The target is the nucleoid-associated protein DHW82_08105 from Spirochaetota: MNSQGGMFDFGNIMKQVKGFKDSIDTMKKSMEDKTVEGSSGGGMVKAVITGAQKVKKIILSDEILAENDKEMLEAMITAAVNDGLSRADEMVKTEMGSLASSMGLPLNGLL

The starting design is a 93-residue minibinder: SESLFERIMKFLFEGVEPEEIFDELDYYREFLEQLMEVLGVESPEIIEEYDRVAKRVRKERDKEDPEDLFEYLKKNMEKIIKKIFKDFLFNNN

Structure prediction before any mutation:
Amino acid sequence: MNSQGGMFDFGNIMKQVKGFKDSIDTMKKSMEDKTVEGSSGGGMVKAVITGAQKVKKIILSDEILAENDKEMLEAMITAAVNDGLSRADEMVKTEMGSLASSMGLPLNGLL
Amino acid sequence: SESLFERIMKFLFEGVEPEEIFDELDYYREFLEQLMEVLGVESPEIIEEYDRVAKRVRKERDKEDPEDLFEYLKKNMEKIIKKIFKDFLFNNN
Repeated sequence: MNSQGGMFDFGNIMKQVKGFKDSIDTMKKSMEDKTVEGSSGGGMVKAVITGAQKVKKIILSDEILAENDKEMLEAMITAAVNDGLSRADEMVKTEMGSLASSMGLPLNGLL
Repeated sequence: SESLFERIMKFLFEGVEPEEIFDELDYYREFLEQLMEVLGVESPEIIEEYDRVAKRVRKERDKEDPEDLFEYLKKNMEKIIKKIFKDFLFNNN
């Protein structure tokens, strides 16, 4: 059966795999412009991060600027960005997991 | 309502008798390579894992019950195919 010379038509099953790939790629593209917000210092610094892991915007409060402390500001920006990157990664993984589960590939055994 | 994963496993193994798997090992390898190509997955480690599984199946051909070797092959193919899809979903950004 599967070893019949030249009769292995991966085409049909591979077309289904390609359809799945196209659905995931479309989902990934739709997530590129979605954003999440990371924060630090109780909201004194915020970072807006896209689903493509790009920093879109940094938002500084008047309170952190008034501290006039370069090292504190640098640390809080770093923390807000890392929090935002983590949240963006979670957002994308949740959406990928939902789509994979609907196609029979639940993530609990794959991660 | 069969999932894509279930359809793949049926495509590979439905109607295959345990004694026939030894002639299918190159076919399964080619399937994995094409699956990886379609999904854009490049992982020599995955193909090496399959080659170790296939090597054991060939080595044990006349030493173990063909049904046990069939189950071993099928379970490892499930694991390998899931790794390919995991790589595509989470490592192929």

The site is largely hydrophobic. A helical stretch of the target presents F10, I13, M14, V17, F20 and I24, while its C-terminal region adds M103 and a loop bearing L105, L107, L110 and L111. The binder meets these surfaces with helices 1, 2 and 4. All structures and binding outcomes here are computational estimates, and none has been measured.

## Candidate 1: E24F and Y27Q

On binder helix 2, E24 touches target N2, and Y27 lies against target F8 and F10. Substituting both is predicted to be harmless. F24 reaches target M1 and F8, while Q27 hydrogen-bonds to the backbone of G6 and F8 but leaves F10, perhaps an even trade. The starting design remains the current lead, which changes only when a candidate outperforms it.

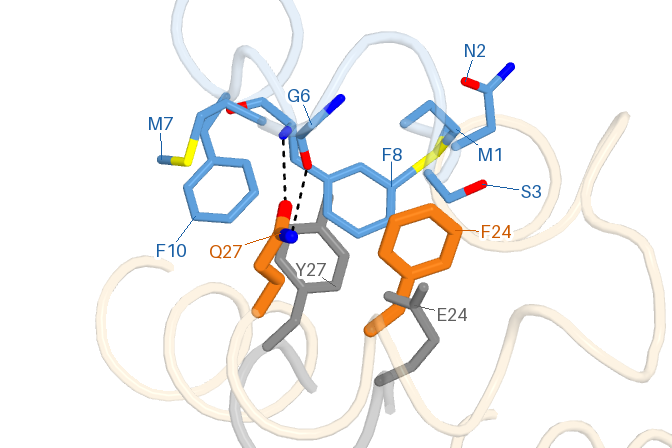
E24F and Y27Q near target M1, N2, F8 and F10, with old side chains gray, new ones orange and target residues blue. Only one of the repeated predictions is pictured each time, with dashes for its possible hydrogen bonds; a bond that most other predictions lack is treated as absent in the text.

## Candidate 2: F85V and K86Y

On binder helix 4, F85 contacts target F20 and L105, and K86 contacts target L110 and L111. The predicted effect is neutral. V85 keeps its partners and adds target M103, suggesting that a ring is optional here. Y86 meets target L105 and L110 and hydrogen-bonds to the P106 backbone.

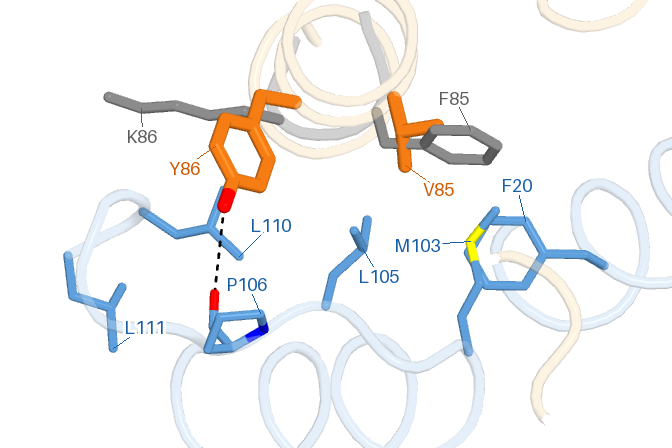
F85V and K86Y beside target F20, M103, L105, P106 and L110.

## Candidate 3: Q34G and V38Y

Helix 2 holds Q34 against target F10, and V38 against target V17 and K18. This candidate underperforms in silico. Y38 adds target M14, but G34 makes no steady contact, and binder Y27 and F31 lose target F10 and M14, respectively. Glycine may weaken the helix, or tyrosine may crowd the interface.

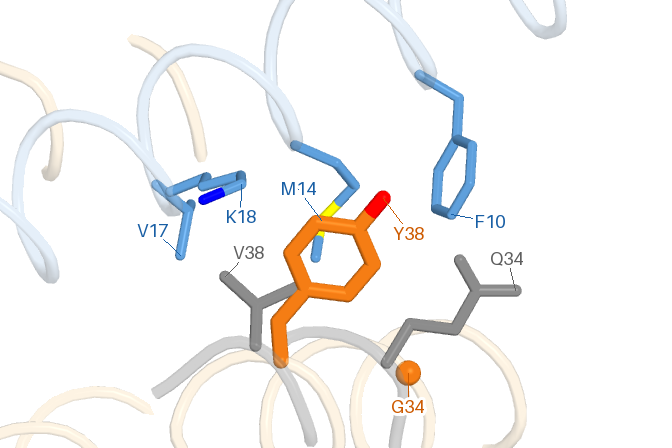
Q34G and V38Y facing target F10, M14, V17 and K18.

## Candidate 4: L4A and D23A

L4, on helix 1, touches target Q16, F20 and M103, while D23, on helix 2, grazes target S3. The alanines are predicted to be harmless. A4 retains only target F20, and A23 has no steady partner. New contacts from helix 4 to target L99 and M103 may compensate.

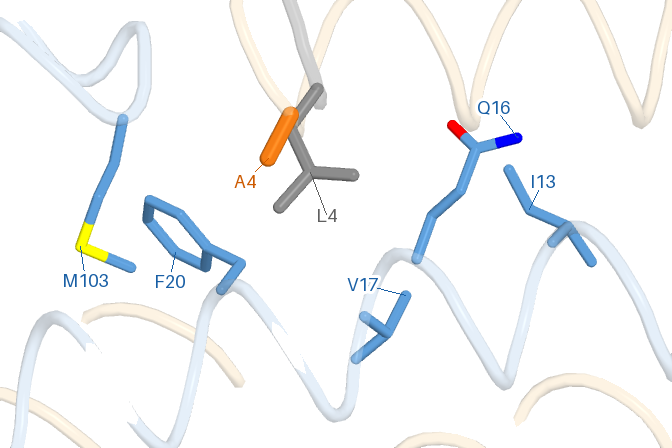
L4A among target Q16, F20 and M103.

## Candidate 5: E14L and N92D

Both positions lie in binder loops: E14 has no steady target contact, and N92 makes a backbone hydrogen bond with target K28. Computed binding hardly changes. Neither new residue engages the target, but binder F88 picks up a backbone hydrogen bond with K28, possibly replacing the lost one.

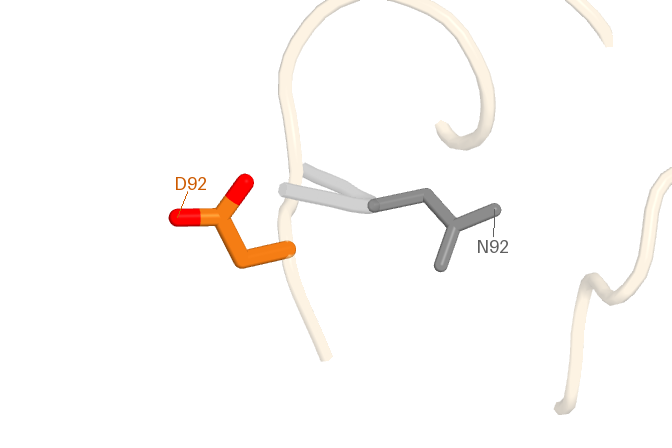
N92D, with no target residue close enough to be drawn.

## Candidate 6: Y27M and F31A

These substitutions remove rings from helix 2, where Y27 contacts target F8 and F10, and F31 covers target F10, I13 and M14. The candidate performs about as well as the current lead in silico. M27 meets target M7, A31 keeps only target F10, and binder V38 gains target M14. The contacts do not readily explain this tolerance.

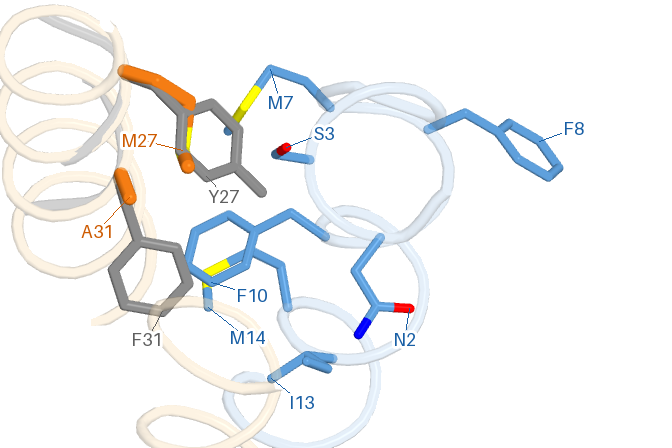
Y27M and F31A near target M7, F8, F10, I13 and M14.

## Candidate 7: E30D and F88Y

E30, on helix 2, brushes target F10, while F88, on helix 4, rests against target F20, K21 and I24. The pair is computed to be neutral. D30 contacts F10, and Y88 keeps the old ring's partners while hydrogen-bonding to the target K21 backbone. That bond may merely repay the cost of taking a hydroxyl out of water.

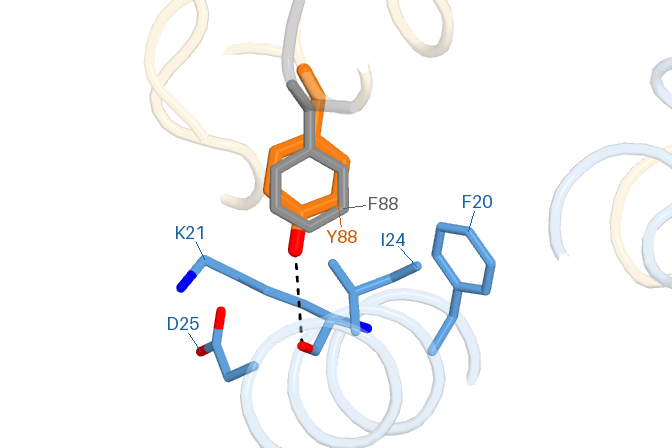
F88Y beside target F20, K21, I24 and D25.

## Candidate 8: F5H and F11W

On helix 1, F5 touches target L105, and F11 touches target F10 and I13. The substitutions are predicted to be harmless. H5 only skims target G104, so the L105 contact appears dispensable in this design. W11 finds the same partners as phenylalanine, suggesting little use for the extra bulk.

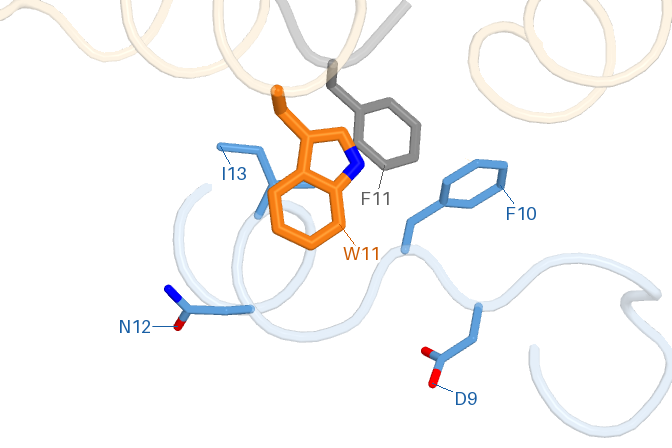
F11W next to target D9, F10, N12 and I13.

## Candidate 9: L89H and F90S

Near the end of helix 4, L89 contacts target I24, and F90 contacts target L107. The pair is predicted to destabilize the complex. H89 meets target L111 instead, S90 has no steady partner, and helix 1 loses packing against target M103 and L105. Polar side chains probably cover this greasy surface poorly, though either substitution could be responsible.

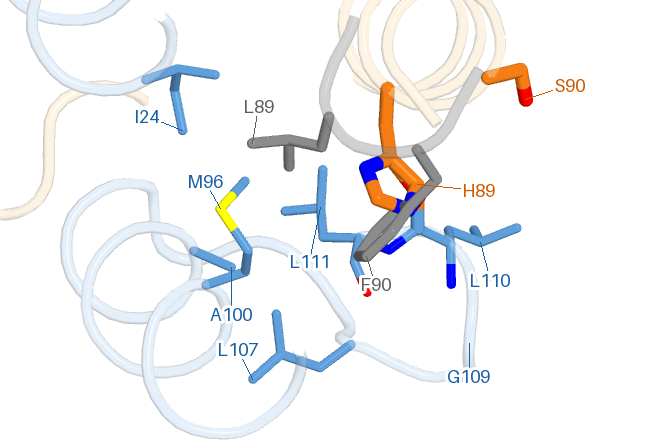
L89H and F90S amid target I24, M96, L107 and L111.

## Candidate 10: S3D and F11Y

Binder S3, just before helix 1, touches target G104, while F11 sits against target F10 and I13. Predicted binding stays about level. Both positions keep their partners, and Y11 hydrogen-bonds to the backbone of target D9 and F10. Packing lost elsewhere, at target M103, L105 and L111, may cancel any benefit.

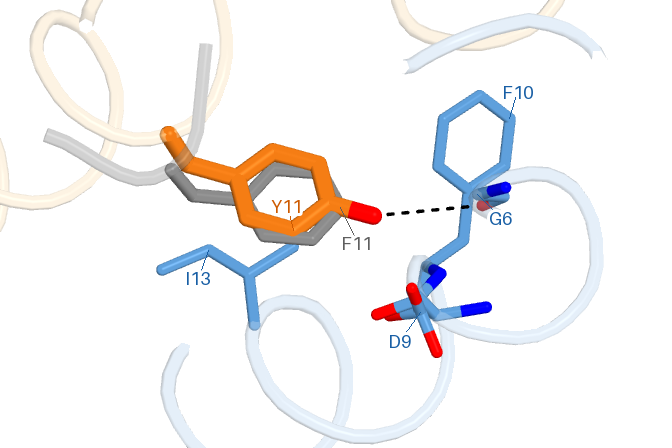
F11Y near target G6, D9, F10 and I13.

## Candidate 11: L39V and K82R

L39, on helix 2, meets target V17, and K82, on helix 4, meets target L110. The predicted effect is negligible. The shorter V39 only grazes target V17 and K21, while R82 still reaches L110. Both substitutions preserve the original chemistry, which may be why little changes.

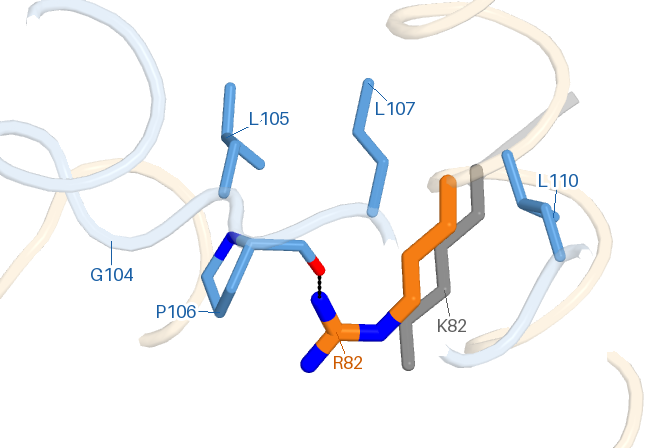
K82R alongside target L105, P106, L107 and L110.

## Candidate 12: E30D and F90H

Binder E30 lightly touches target F10, and binder F90 leans on target L107. This pair is predicted to be harmless. D30 makes no steady contact, and H90 just brushes target L110. Position 90 evidently accepts some polarity, hinting that L89H mattered more in candidate 9, although histidine is an imperfect stand-in for serine.

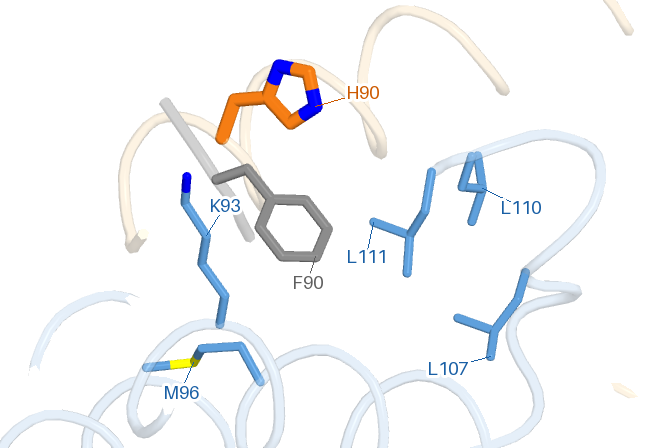
F90H near target K93, M96, L107, L110 and L111.

## Candidate 13: K82A and K86V

Both helix 4 lysines touch target L110, and K86 also reaches L111. Replacing them is computed to be favorable, and this candidate becomes the current lead. A82 contacts target P106, V86 retains both leucines, binder K83 takes up L110, and binder F5 gains target G104 and P106.

Compact, uncharged side chains may let this nonpolar target loop settle more comfortably. Neither substitution can take sole credit, and removing the charge at 86 brought no gain in candidate 2.

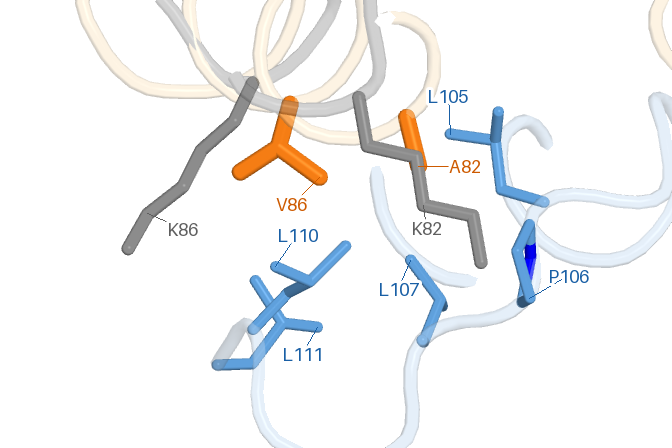
K82A and K86V against target L105, P106, L107, L110 and L111.

## Candidate 14: F5L and L89K

In the current lead, binder F5 lies along target G104, L105 and P106, and binder L89 nestles among target I24, M96 and A100. The predicted effect is strongly negative. L5 scarcely reaches L105, while K89 turns to target L110 and L111, hydrogen-bonding to their backbone. Helix 4 also loses contacts with target M103 and P106. A charge probably cannot occupy leucine's hydrophobic niche, though F5L may contribute.

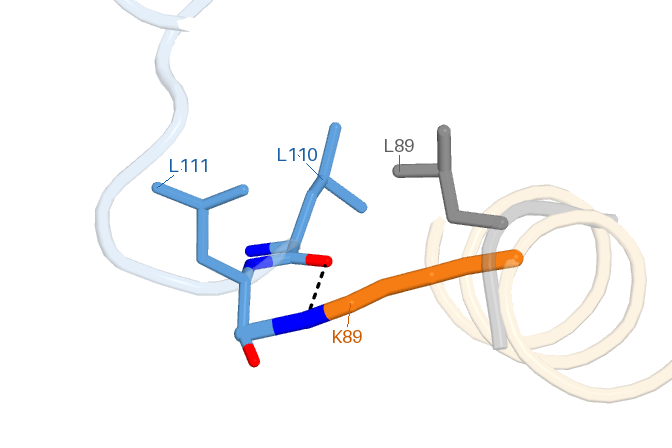
L89K near target L110 and L111, with the old binder laid onto the new pose.

## Candidate 15: Y27F and N91F

Binder Y27 touches target F8 and F10 and hydrogen-bonds to the N2 backbone, while N91, in the binder's tail, has no steady partner. The substitutions are computed to be neutral. F27 contacts target S3 and F10, and F91 stays unengaged. The tyrosine's hydrogen bond therefore seems to contribute little.

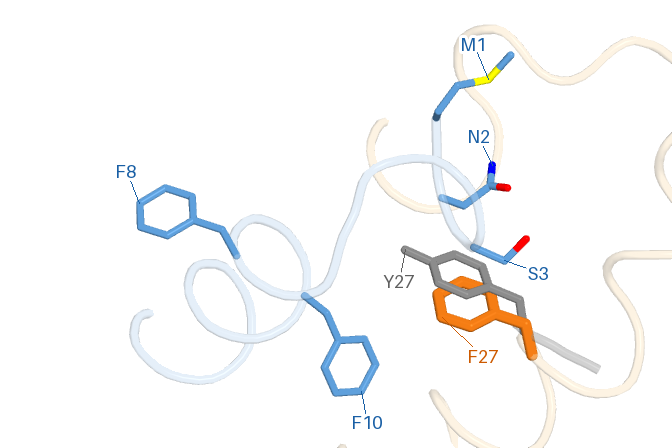
Y27F beside target N2, S3, F8 and F10.

## Candidate 16: S3T and F88A

Binder S3 touches target M103 and hydrogen-bonds to its backbone, while F88 covers target F20, K21 and I24. This candidate outperforms the current lead in silico and replaces it. T3 keeps the hydrogen bond and adds target G104. A88 only skims target I24 and K28, but binder L89 gains target F20 and L99, and binder L4 regains M103.

Removing the ring may give L89 room to settle, or threonine's extra methyl may improve the fit. The pairing leaves the credit undecided.

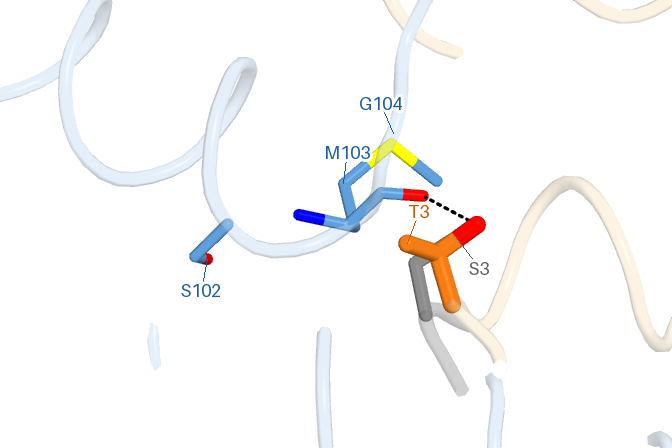
S3T next to target S102, M103 and G104.

## Candidate 17: V38W and L89W

Binder V38 contacts target M14, V17 and K18, and L89 now sits among target F20, I24, M96, L99 and A100. The tryptophans are predicted to be very harmful. W38 adds target F10, while W89 gains target M27 but loses F20 and A100. Binder L4 also leaves F20, and binder Y27 and E30 leave F10. One or both rings are probably too large, disturbing the surrounding fit.

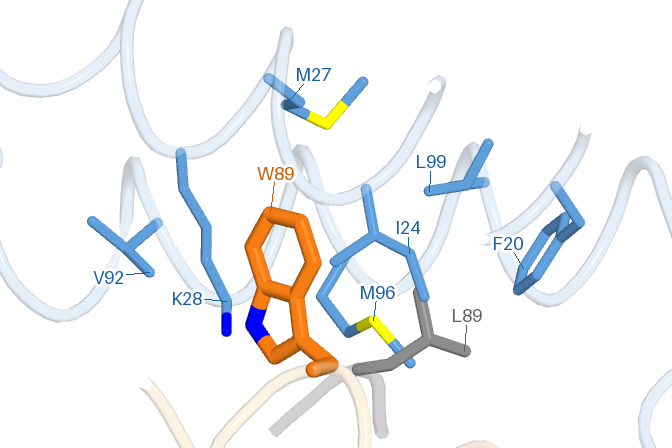
L89W among target F20, I24, M27, K28, M96 and L99.

## Candidate 18: E30G and V86F

Binder E30 touches target F10, and V86 touches target L110 and L111. The predicted effect is neutral, so the current lead stands. G30 loses its contact, and F86 exchanges target L111 for L107. The target loop may be flexible enough to accommodate a ring here.

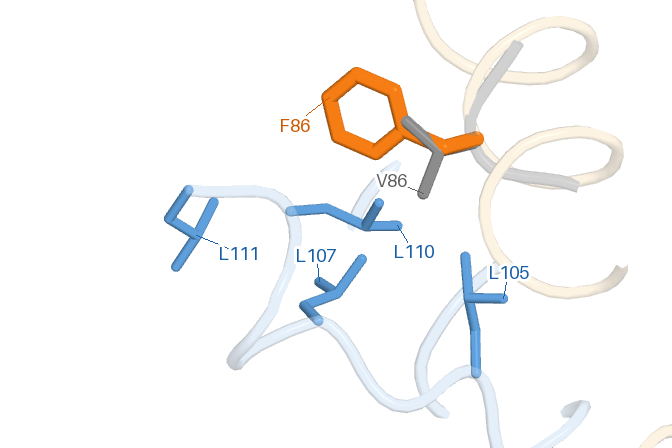
V86F near target L105, L107, L110 and L111.

## The final design

Candidate 16 is the best overall. It carries S3T, K82A, K86V and F88A, far outperforms the starting design in silico, and has a confidently predicted interface.

Its sequence is: SETLFERIMKFLFEGVEPEEIFDELDYYREFLEQLMEVLGVESPEIIEEYDRVAKRVRKERDKEDPEDLFEYLKKNMEKIIAKIFVDALFNNN

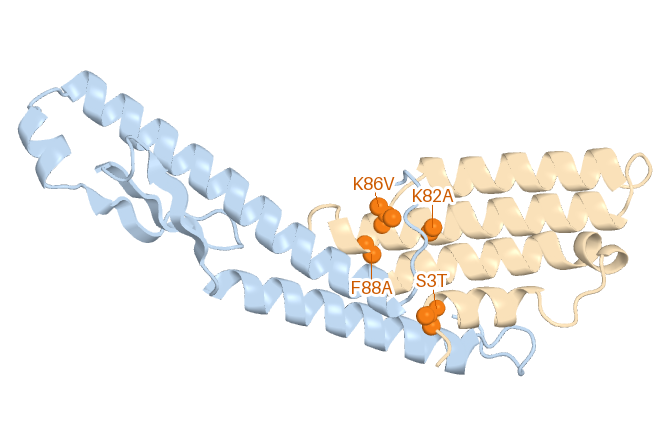
The final complex, with the target pale blue, the binder pale orange and the side chains that differ from the start as orange spheres.

The predictions favor a broad hydrophobic face with carefully sized side chains. Binder F11, F31, L35 and V38 cover the target helix around F10, M14 and V17. Binder T3, L4 and F5 hold the region around target M103 through nonpolar contacts and hydrogen bonds to its backbone. Binder F85 and L89 bridge the two target regions, and a medium-sized aliphatic residue at 89 appears especially important.

The models also prefer threonine at binder position 3 together with alanine at 88, and alanine at 82 together with a nonpolar residue at 86. They argue against polar, charged or oversized residues at 89 and large aromatics at 38, although each came paired with another substitution. Extra hydrogen bonds around the edges bring no clear predicted gain, so a snug nonpolar fit is the more promising priority.